Student: The target is the iron-sulfur cluster assembly protein CyaY, with this sequence: MIGSKDLSTNSDERWYNSHVDTLLMLIEDRFDDLEEDIDVDGANGQLTLTFSDRSQMVISRQPVQQEIWVAAKSGGFHLKWHTDHWSCAVTGERFSALLNRILGEQAGLKFDVFNPEDGL

The starting minibinder is: SEERVEEIVKEFAQEMQKLYAVAGDSSEKEKVELMKKGIRQFLKEIDLPELSEEGKKRILEEAEKLESEEQFRELVKLFEKLLKEN

Computed backbone of the complex, before any changes:
């Protein structure tokens, strides 16, 4: 099993927590830069985005599996770390692509907010 | 361990409640169906050696009957019980 080197052992919990903290701050800061009125609430180590139609996207930790979890109108998605990015095995999407898709579906955005270069 | 079981149950409950909530102005039926989808996905994707195949089948059966948040709370109690019987 080589595919989870960065999170490969029970000693990696510290890395997971620090990395996800940094990621969530990056995501939240990106929304602060947008002109669109998207409400972002960060509490208890998760982000809740509320859109104009009152639908939401929730990005949270899943520490038992050392994953990130995303809840959206299209479903729940589990992200796993792969060397240099997070991806969803079920959909085949990088985290950045998943986030952009949900934003298009629920906020009507016609541009990408996140890019692979963000480390997502 | 008992800490692991507590965390799994917490994650289960929180994820389904959040899926229910994120739908916004969707109908109650659509919200419950999203929650059921989340339960099916959780049991399929999360490594749960504490839950027997029989226990998993029982949780899935009860999940398909869900119509309300109150019924979901009873399902969470059943889930916790089955994990602890392990």
């Amino acid at each position: 099993m080589i595919g989870s080197k960065d999170l490969s052992t029970n000693s990696d919990e510290r890395w997971y927590n620090s990395h996800v903290d940094t990621l969530l701050m990056l995501i939240e800061d990106r929304f602060d830069d947008l002109e669109e009125d998207i409400d972002v609430d960060g509490a208890n180590g998760q982000l809740t985005l509320t859109f104009s139609d009152r639908s939401q996207m929730v990005i949270s930790r899943q520490p038992v599996q050392q994953e990130i979890w995303v809840a959206a109108k299209s479903g729940g998605f589990h992200l796993k770390w792969h060397t240099d990015h997070w991806s969803c095995a079920v959909t085949g999407e990088r985290f950045s692509a998943l986030l952009n898709r949900i934003l298009g579906e629920q906020a009507g955005l016609k541009f990408d907010v996140f890019n692979p270069e963000d480390g997502l | 361990s008992e800490e692991r079981v507590e965390e799994i149950v917490k994650e289960f409950a929180q994820e389904m409640q959040k899926l229910y909530a994120v739908a916004g102005d969707s109908s109650e039926k659509e919200k419950v169906e999203l929650m059921k989808k989340g339960i099916r996905q959780f049991l399929k994707e999360i490594d749960l050696p504490e839950l027997s195949e029989e226990g998993k089948k029982r949780i899935l059966e009860e999940a398909e009957k869900l119509e309300s948040e109150e019924q979901f709370r009873e399902l969470v109690k059943l889930f916790e019980k089955l994990l602890k019987e392990n």

All structures and binding outcomes here are computed, not measured.

Assume L19Y, A21S and S26P are introduced together. Is binding predicted to drop?

Tutor: Yes, sharply, and no reliable complex emerges. In the starting design, binder Leu19, on the first helix, rests against the target's Trp69, Ala71 and Gly75, while Ala21 and the loop residue Ser26 only graze the target. Tyrosine may be too bulky for leucine's place, but any of the replacements could be responsible.

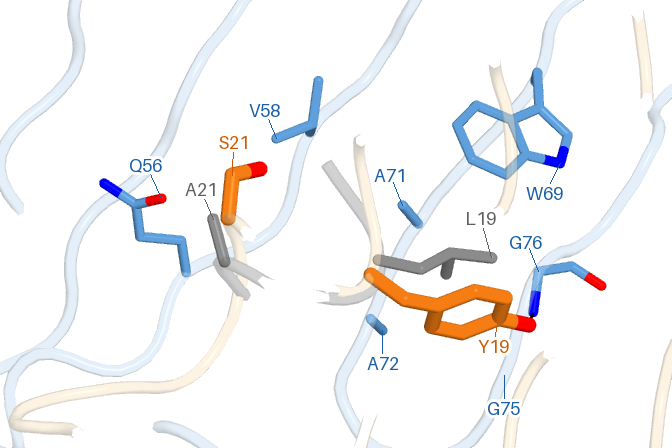
L19Y and A21S near target Gln56, Trp69, Ala71 and Gly75, with old side chains gray, new ones orange and target residues blue. In every panel, a dashed line is a polar contact in that particular model; the text follows the consensus of the predictions, so the two can differ.

Student: Does L19I alone make the binder stickier?

Tutor: No, it is predicted to be less sticky. Ile19 keeps the contact with target Trp69 but loses Ala71 and Gly75. Isoleucine is similarly hydrophobic but branches closer to the backbone, so shape probably matters here.

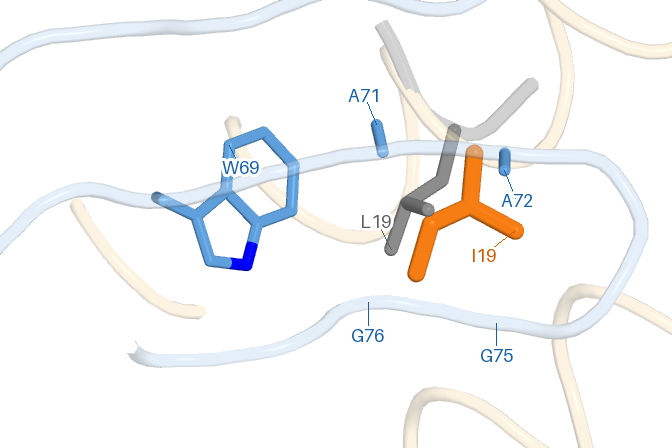
L19I beside target Trp69, Ala71 and Gly75.

Student: Is the G24T, E45N, I46H variant predicted to strengthen or weaken binding?

Tutor: Neither; predicted binding stays about the same. All three positions start with only glancing contacts. Now binder Thr24 hydrogen-bonds to the backbone of target Arg54, Asn45 hydrogen-bonds to target His78, and His46 leans on that same histidine. Binder Asp25 gains a salt bridge with target Lys73 but also approaches the like-charged Asp53, which may offset the gains. The starting design remains the incumbent.

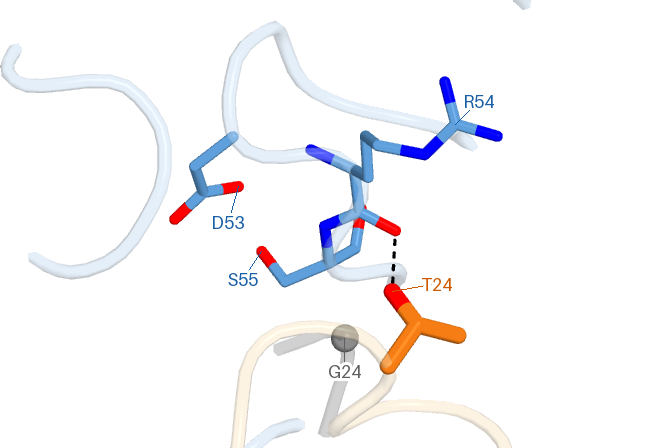
G24T beside target Asp53, Arg54 and Ser55.

Student: How does the K18M, V22I, Q41R variant bind compared with the incumbent?

Tutor: More weakly, in the prediction. Binder Met18 gives up lysine's hydrogen bond to target Gln46, lying against Val58 and Trp69. Ile22 keeps valine's backbone hydrogen bond with target Gln56 but trades Ala71 for Lys73. Arg41, on the second helix, newly reaches target Phe77. The loss cannot be assigned to one replacement.

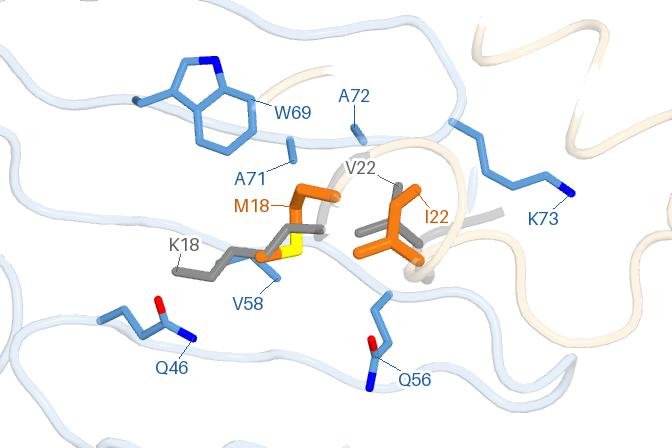
K18M and V22I among target Gln46, Gln56, Val58, Trp69, Ala71 and Lys73.

Student: Say we engineer K18N into the binder. Gain, loss, or no real change?

Tutor: A predicted gain, so K18N joins the incumbent. Lys18 hydrogen-bonds to target Gln46 and touches Trp69; Asn18 lacks that bond in this model but nestles against both Val58 and Trp69. A short, neutral side chain may fit this strand surface more easily than a long, charged one.

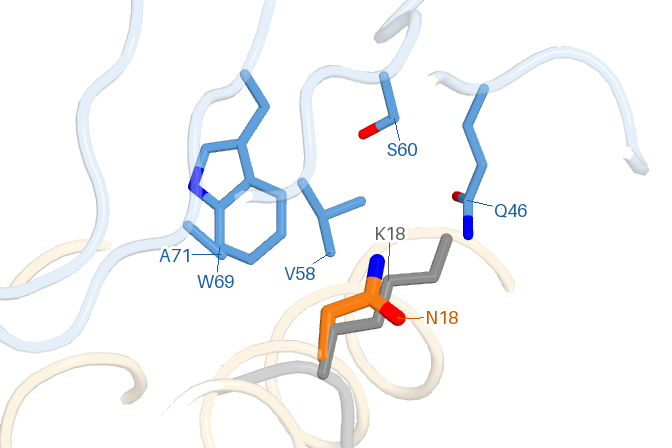
K18N near target Gln46, Val58 and Trp69.

Student: Does the E11S, E15S, V22M variant show enhanced affinity?

Tutor: No, predicted affinity is greatly diminished, and the binder cannot be placed with confidence. In the incumbent, Glu11 hydrogen-bonds to the backbone of target Val64, Glu15 hydrogen-bonds to target Gln62, and Val22 sits against target Gln56, Ala71 and Ala72. These first-helix sites all change at once, so their effects cannot be separated.

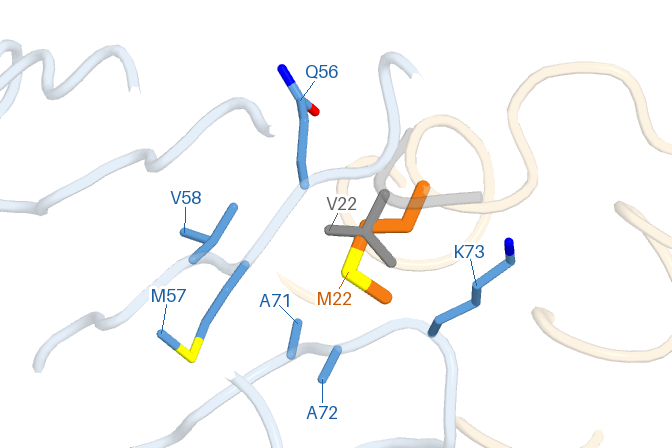
V22M beside target Gln56, Ala71 and Ala72.

Student: Assume L19Q, L34H and I46M are introduced. Is binding predicted to drop?

Tutor: No, it is predicted to stay level, and the incumbent stands. Binder Gln19 leaves target Trp69 and only brushes the patch around Ala71. His34 hydrogen-bonds to the backbone of target Lys73, where leucine simply rests, and Met46 shifts from target His78 toward Gln62 and Val64. Binder Lys37 loses its bond to the backbone of target Ser74. Gains and losses may cancel.

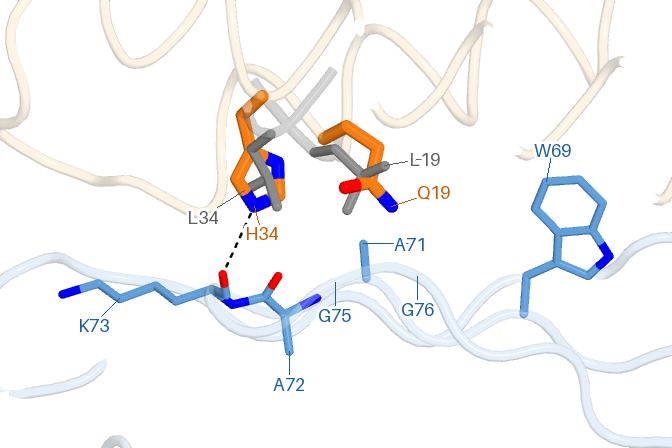
L19Q and L34H near target Trp69, Ala71, Lys73 and Gly75.

Student: Does L19K make the binder stickier?

Tutor: No, it is predicted to be far less sticky. Binder Lys19 loses leucine's contacts with target Trp69 and Ala71 and merely skims Gly75 and Gly76. The bonds from binder Glu11 and Lys37 to the target backbone also disappear. A positive charge probably suits this largely nonpolar patch poorly.

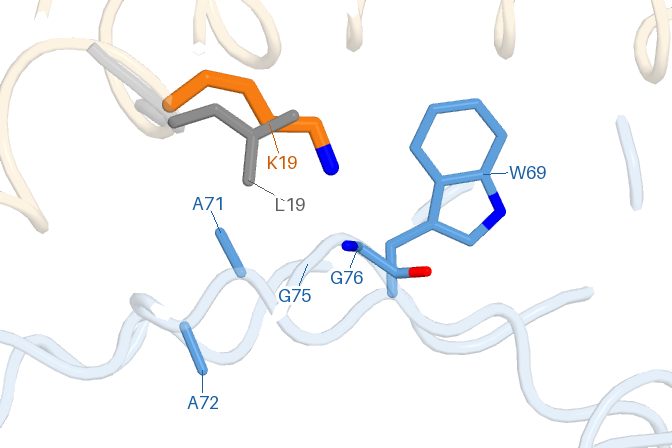
L19K near target Trp69, Ala71, Gly75 and Gly76.

Student: Is E15H predicted to strengthen or weaken binding?

Tutor: To strengthen it, and it is carried forward. Binder His15 gives up glutamate's hydrogen bond to target Gln62, keeps Trp69 and adds Ala71. Binder Leu19 and Gln41 also settle against target Gly76, though Glu11 loses its bond to target Val64. The benefit could come from the new ring or from removing a negative charge beside the tryptophan.

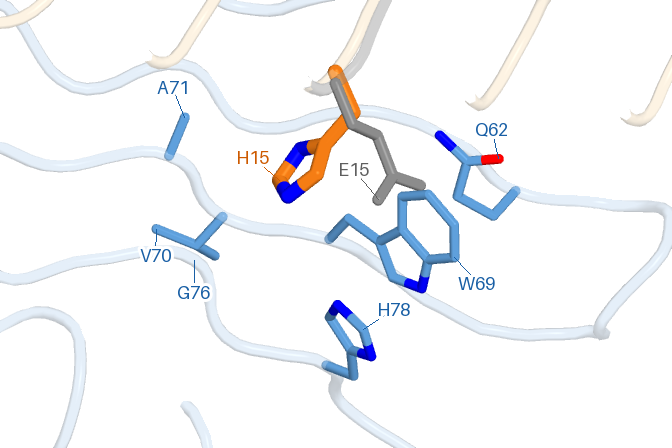
E15H near target Gln62, Trp69 and Ala71.

Student: How does the H15S variant bind compared with the incumbent?

Tutor: About as well, by prediction, so His15 stays. Ser15 loses target Ala71 but hydrogen-bonds to Gln62 and, through backbone, with Trp69. Binder Met16 and Leu19 close in on that tryptophan. The ring is apparently dispensable, which suggests that shedding glutamate's charge is what helps.

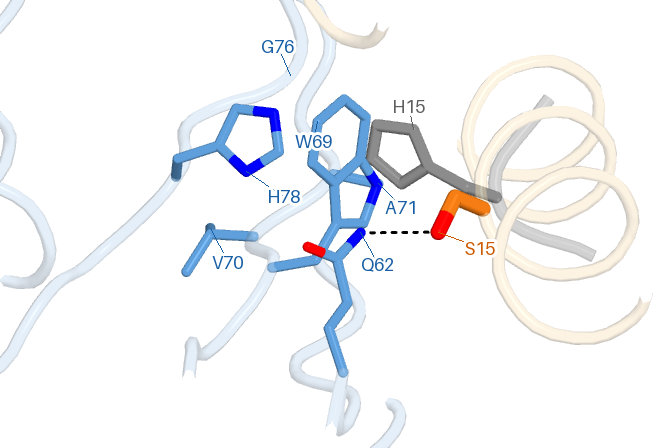
H15S near target Gln62, Trp69 and Ala71.

Student: Say we engineer Q41E. Gain, loss, or no real change?

Tutor: No real change is predicted, and Gln41 remains. Both binder side chains lie against target Gly76 and hydrogen-bond to its backbone. They have nearly the same shape, and the added charge seems tolerated here.

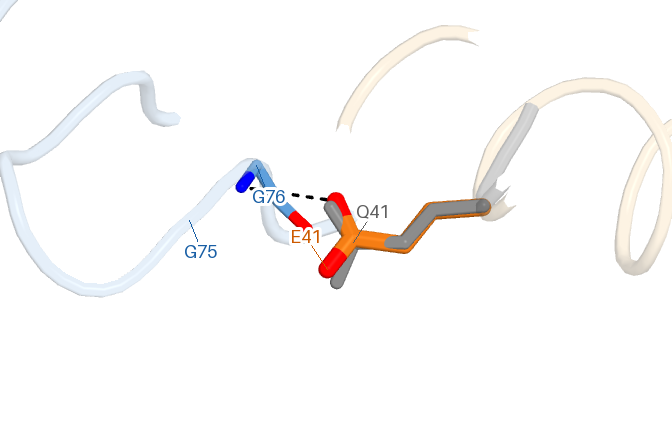
Q41E beside target Gly75 and Gly76.

Student: Does N18L show enhanced affinity over the incumbent?

Tutor: No, predicted affinity is much diminished. In the incumbent's model, Asn18 hydrogen-bonds to target Gln46 and touches Val58. Leu18 touches Val58 and Trp69 but cannot form that bond. Further back along the helix, binder Arg4 and Ile8 leave target Val64, and His15 leaves target Ala71. The bulkier, nonpolar side chain may shift how the helix sits.

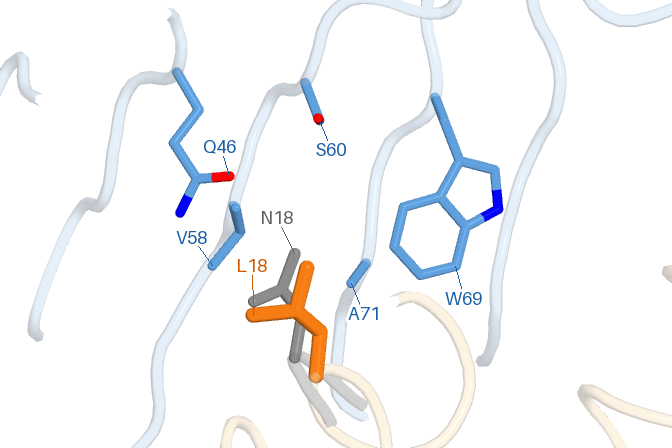
N18L near target Gln46, Val58 and Trp69.

Student: Assume V22A is introduced. Is binding predicted to drop?

Tutor: No, it is predicted to hold level, and Val22 is kept. Binder Ala22 loses the close fit against target Gln56 and Ala71 but still touches Ala72. Its backbone hydrogen bond with Gln56 survives, and that may matter more than valine's extra bulk.

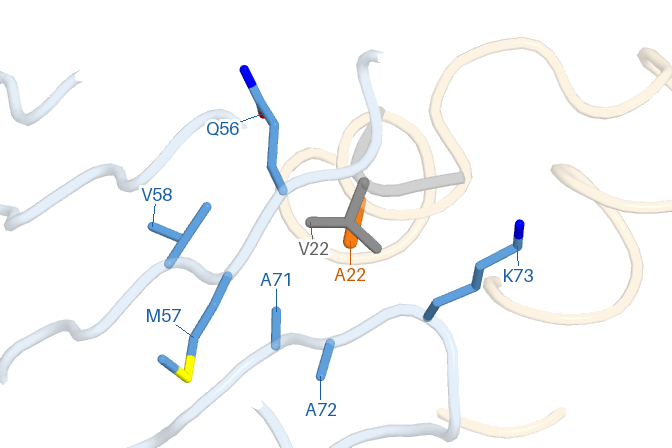
V22A beside target Gln56, Ala71 and Ala72.

Student: Do E11Q, L19Q and D47P together make the binder stickier?

Tutor: Yes, it is predicted to be stickier, and all three enter the incumbent. Binder Glu11 touches only target Gln62, whereas Gln11 also lies along Pro63 and Val64 and hydrogen-bonds to Gln65 and the Val64 backbone. Unlike glutamate, its amide can donate as well as accept hydrogen bonds. Gln19 leaves the target's glycines, keeps Ala71 and hydrogen-bonds to Trp69. Pro47, like the aspartate, only grazes target Gln65. Binder Gln14 and His15 gain bonds to target Gln46 and Ser60, respectively. The credit belongs to the set.

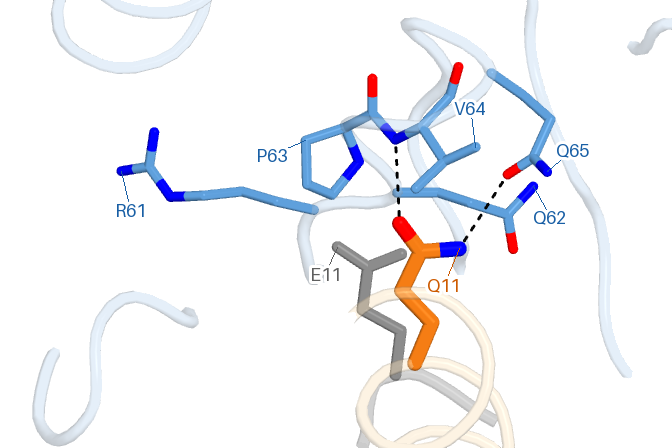
E11Q beside target Gln62, Pro63, Val64 and Gln65.

Student: Is Q19R predicted to strengthen or weaken binding?

Tutor: To weaken it. Binder Arg19 lies across target Ala71, Gly75 and Gly76 but loses glutamine's hydrogen bond to Trp69. Binder Gln11 loses its bonds too, and His15 its bond to target Ser60. As with lysine, a long, positive side chain seems ill suited here.

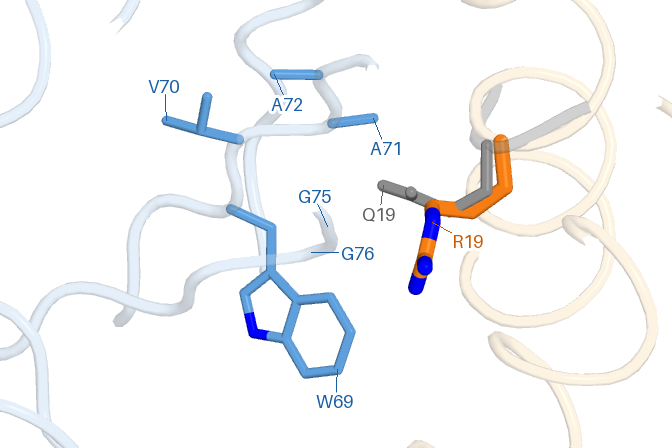
Q19R near target Trp69, Ala71, Gly75 and Gly76.

Student: How does the Q11M, D25N, Q41R variant bind compared with the incumbent?

Tutor: Far more weakly, according to the prediction. Binder Met11 retains only target Gln62, without glutamine's hydrogen bonds, and Arg4, Glu7 and Ile8 lose their hold around target Pro63 and Val64. Asn25 still touches target Arg54 but cannot keep aspartate's salt bridge. Arg41 retains the bond to the target's Gly76 backbone, with less close contact. Either set of lost polar interactions could contribute.

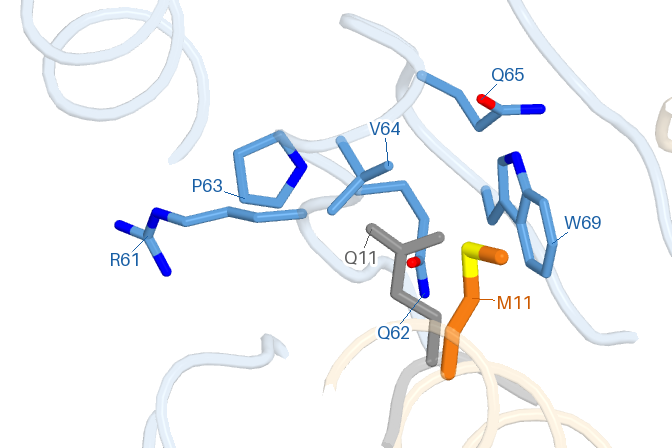
Q11M beside target Gln62, Pro63, Val64 and Gln65.

Student: Say we engineer E45Q. Gain, loss, or no real change?

Tutor: A predicted loss. Binder Gln45 still rests against target His78 and Val90 but lacks glutamate's hydrogen bond to His78. Binder Gln11 and Gln19 lose their bonds as well, which the local change does not readily explain. The His78 bond may matter more than the charge itself, since asparagine makes it in the earlier candidate that holds level.

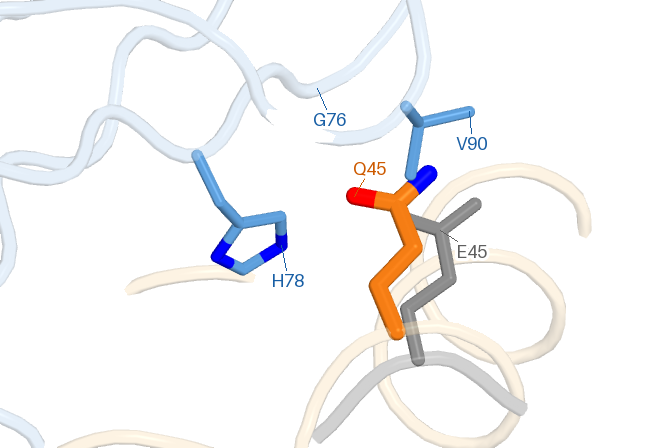
E45Q beside target His78 and Val90.

Student: Does N18Q show enhanced affinity over the incumbent?

Tutor: No, predicted affinity is greatly diminished. Binder Gln18 keeps target Gln46 and Val58 and even adds hydrogen bonds to Ser60 and Trp69. Yet binder Arg4 leaves target Val64, and Glu7 and Gln11 leave Pro63. The extra methylene may lever the start of the helix away, echoing leucine at this position. More local bonds need not mean a better interface.

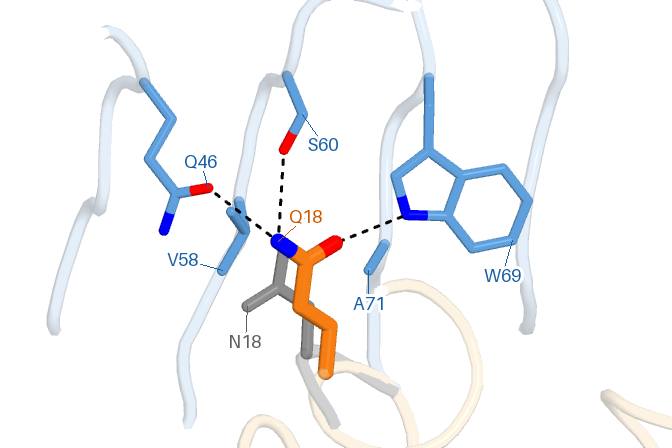
N18Q near target Gln46, Val58, Ser60 and Trp69.

Student: Assume Q11M, H15M and V22L are introduced. Is binding predicted to drop?

Tutor: Yes, steeply, with no dependable binding arrangement. The methionines remove the polar groups through which binder Gln11 bonds to target Val64 and Gln65, and His15 to target Ser60 and Gln62. Leu22 adds bulk where valine sits against target Gln56, Ala71 and Ala72. Which matters most is unresolved.

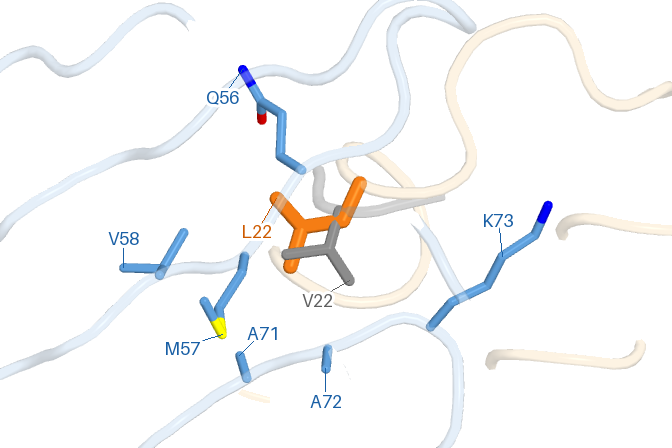
V22L beside target Gln56, Ala71 and Ala72.

Student: Which design comes out best overall?

Tutor: The incumbent carrying E11Q, E15H, K18N, L19Q and D47P. It is predicted to bind far better than the start, with a confidently modelled interface. Its sequence is: SEERVEEIVKQFAQHMQNQYAVAGDSSEKEKVELMKKGIRQFLKEIPLPELSEEGKKRILEEAEKLESEEQFRELVKLFEKLLKEN

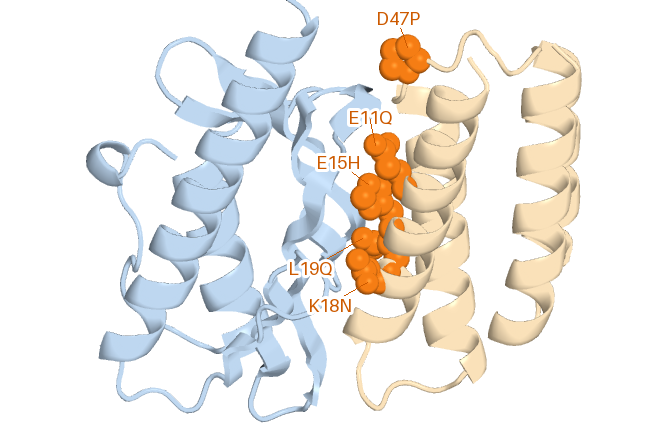
The whole final complex, with the target pale blue, the binder pale orange and the side chains that differ from the start as orange spheres.

Student: What does this target want from a binder?

Tutor: The predictions favor a first helix lying across the target's strands around Trp69, with neutral polar side chains along its contact face. Binder Arg4, Glu7 and Ile8 hold its start against target Pro63 and Val64, next to the hydrogen bonds of Gln11. Position 15 does well with histidine or serine. Position 18 is demanding: asparagine outperforms lysine, and leucine and glutamine fare far worse.

At binder position 19, the predictions favor leucine or glutamine, though glutamine appears only alongside other replacements. Position 22 can be valine or alanine, keeping the backbone bond with target Gln56; larger residues there occur only in losing combinations, as does methionine at 11.

Beyond that helix, the favored design pairs binder Asp25 with target Arg54, Lys37 with the Ser74 backbone, Gln41 with the Gly76 backbone, and Glu45 with His78. Glutamate serves equally at 41. The predictions argue against glutamine at 45, isoleucine or positive charge at 19, and any replacement that adds local contacts while loosening the first helix from target Pro63 and Val64.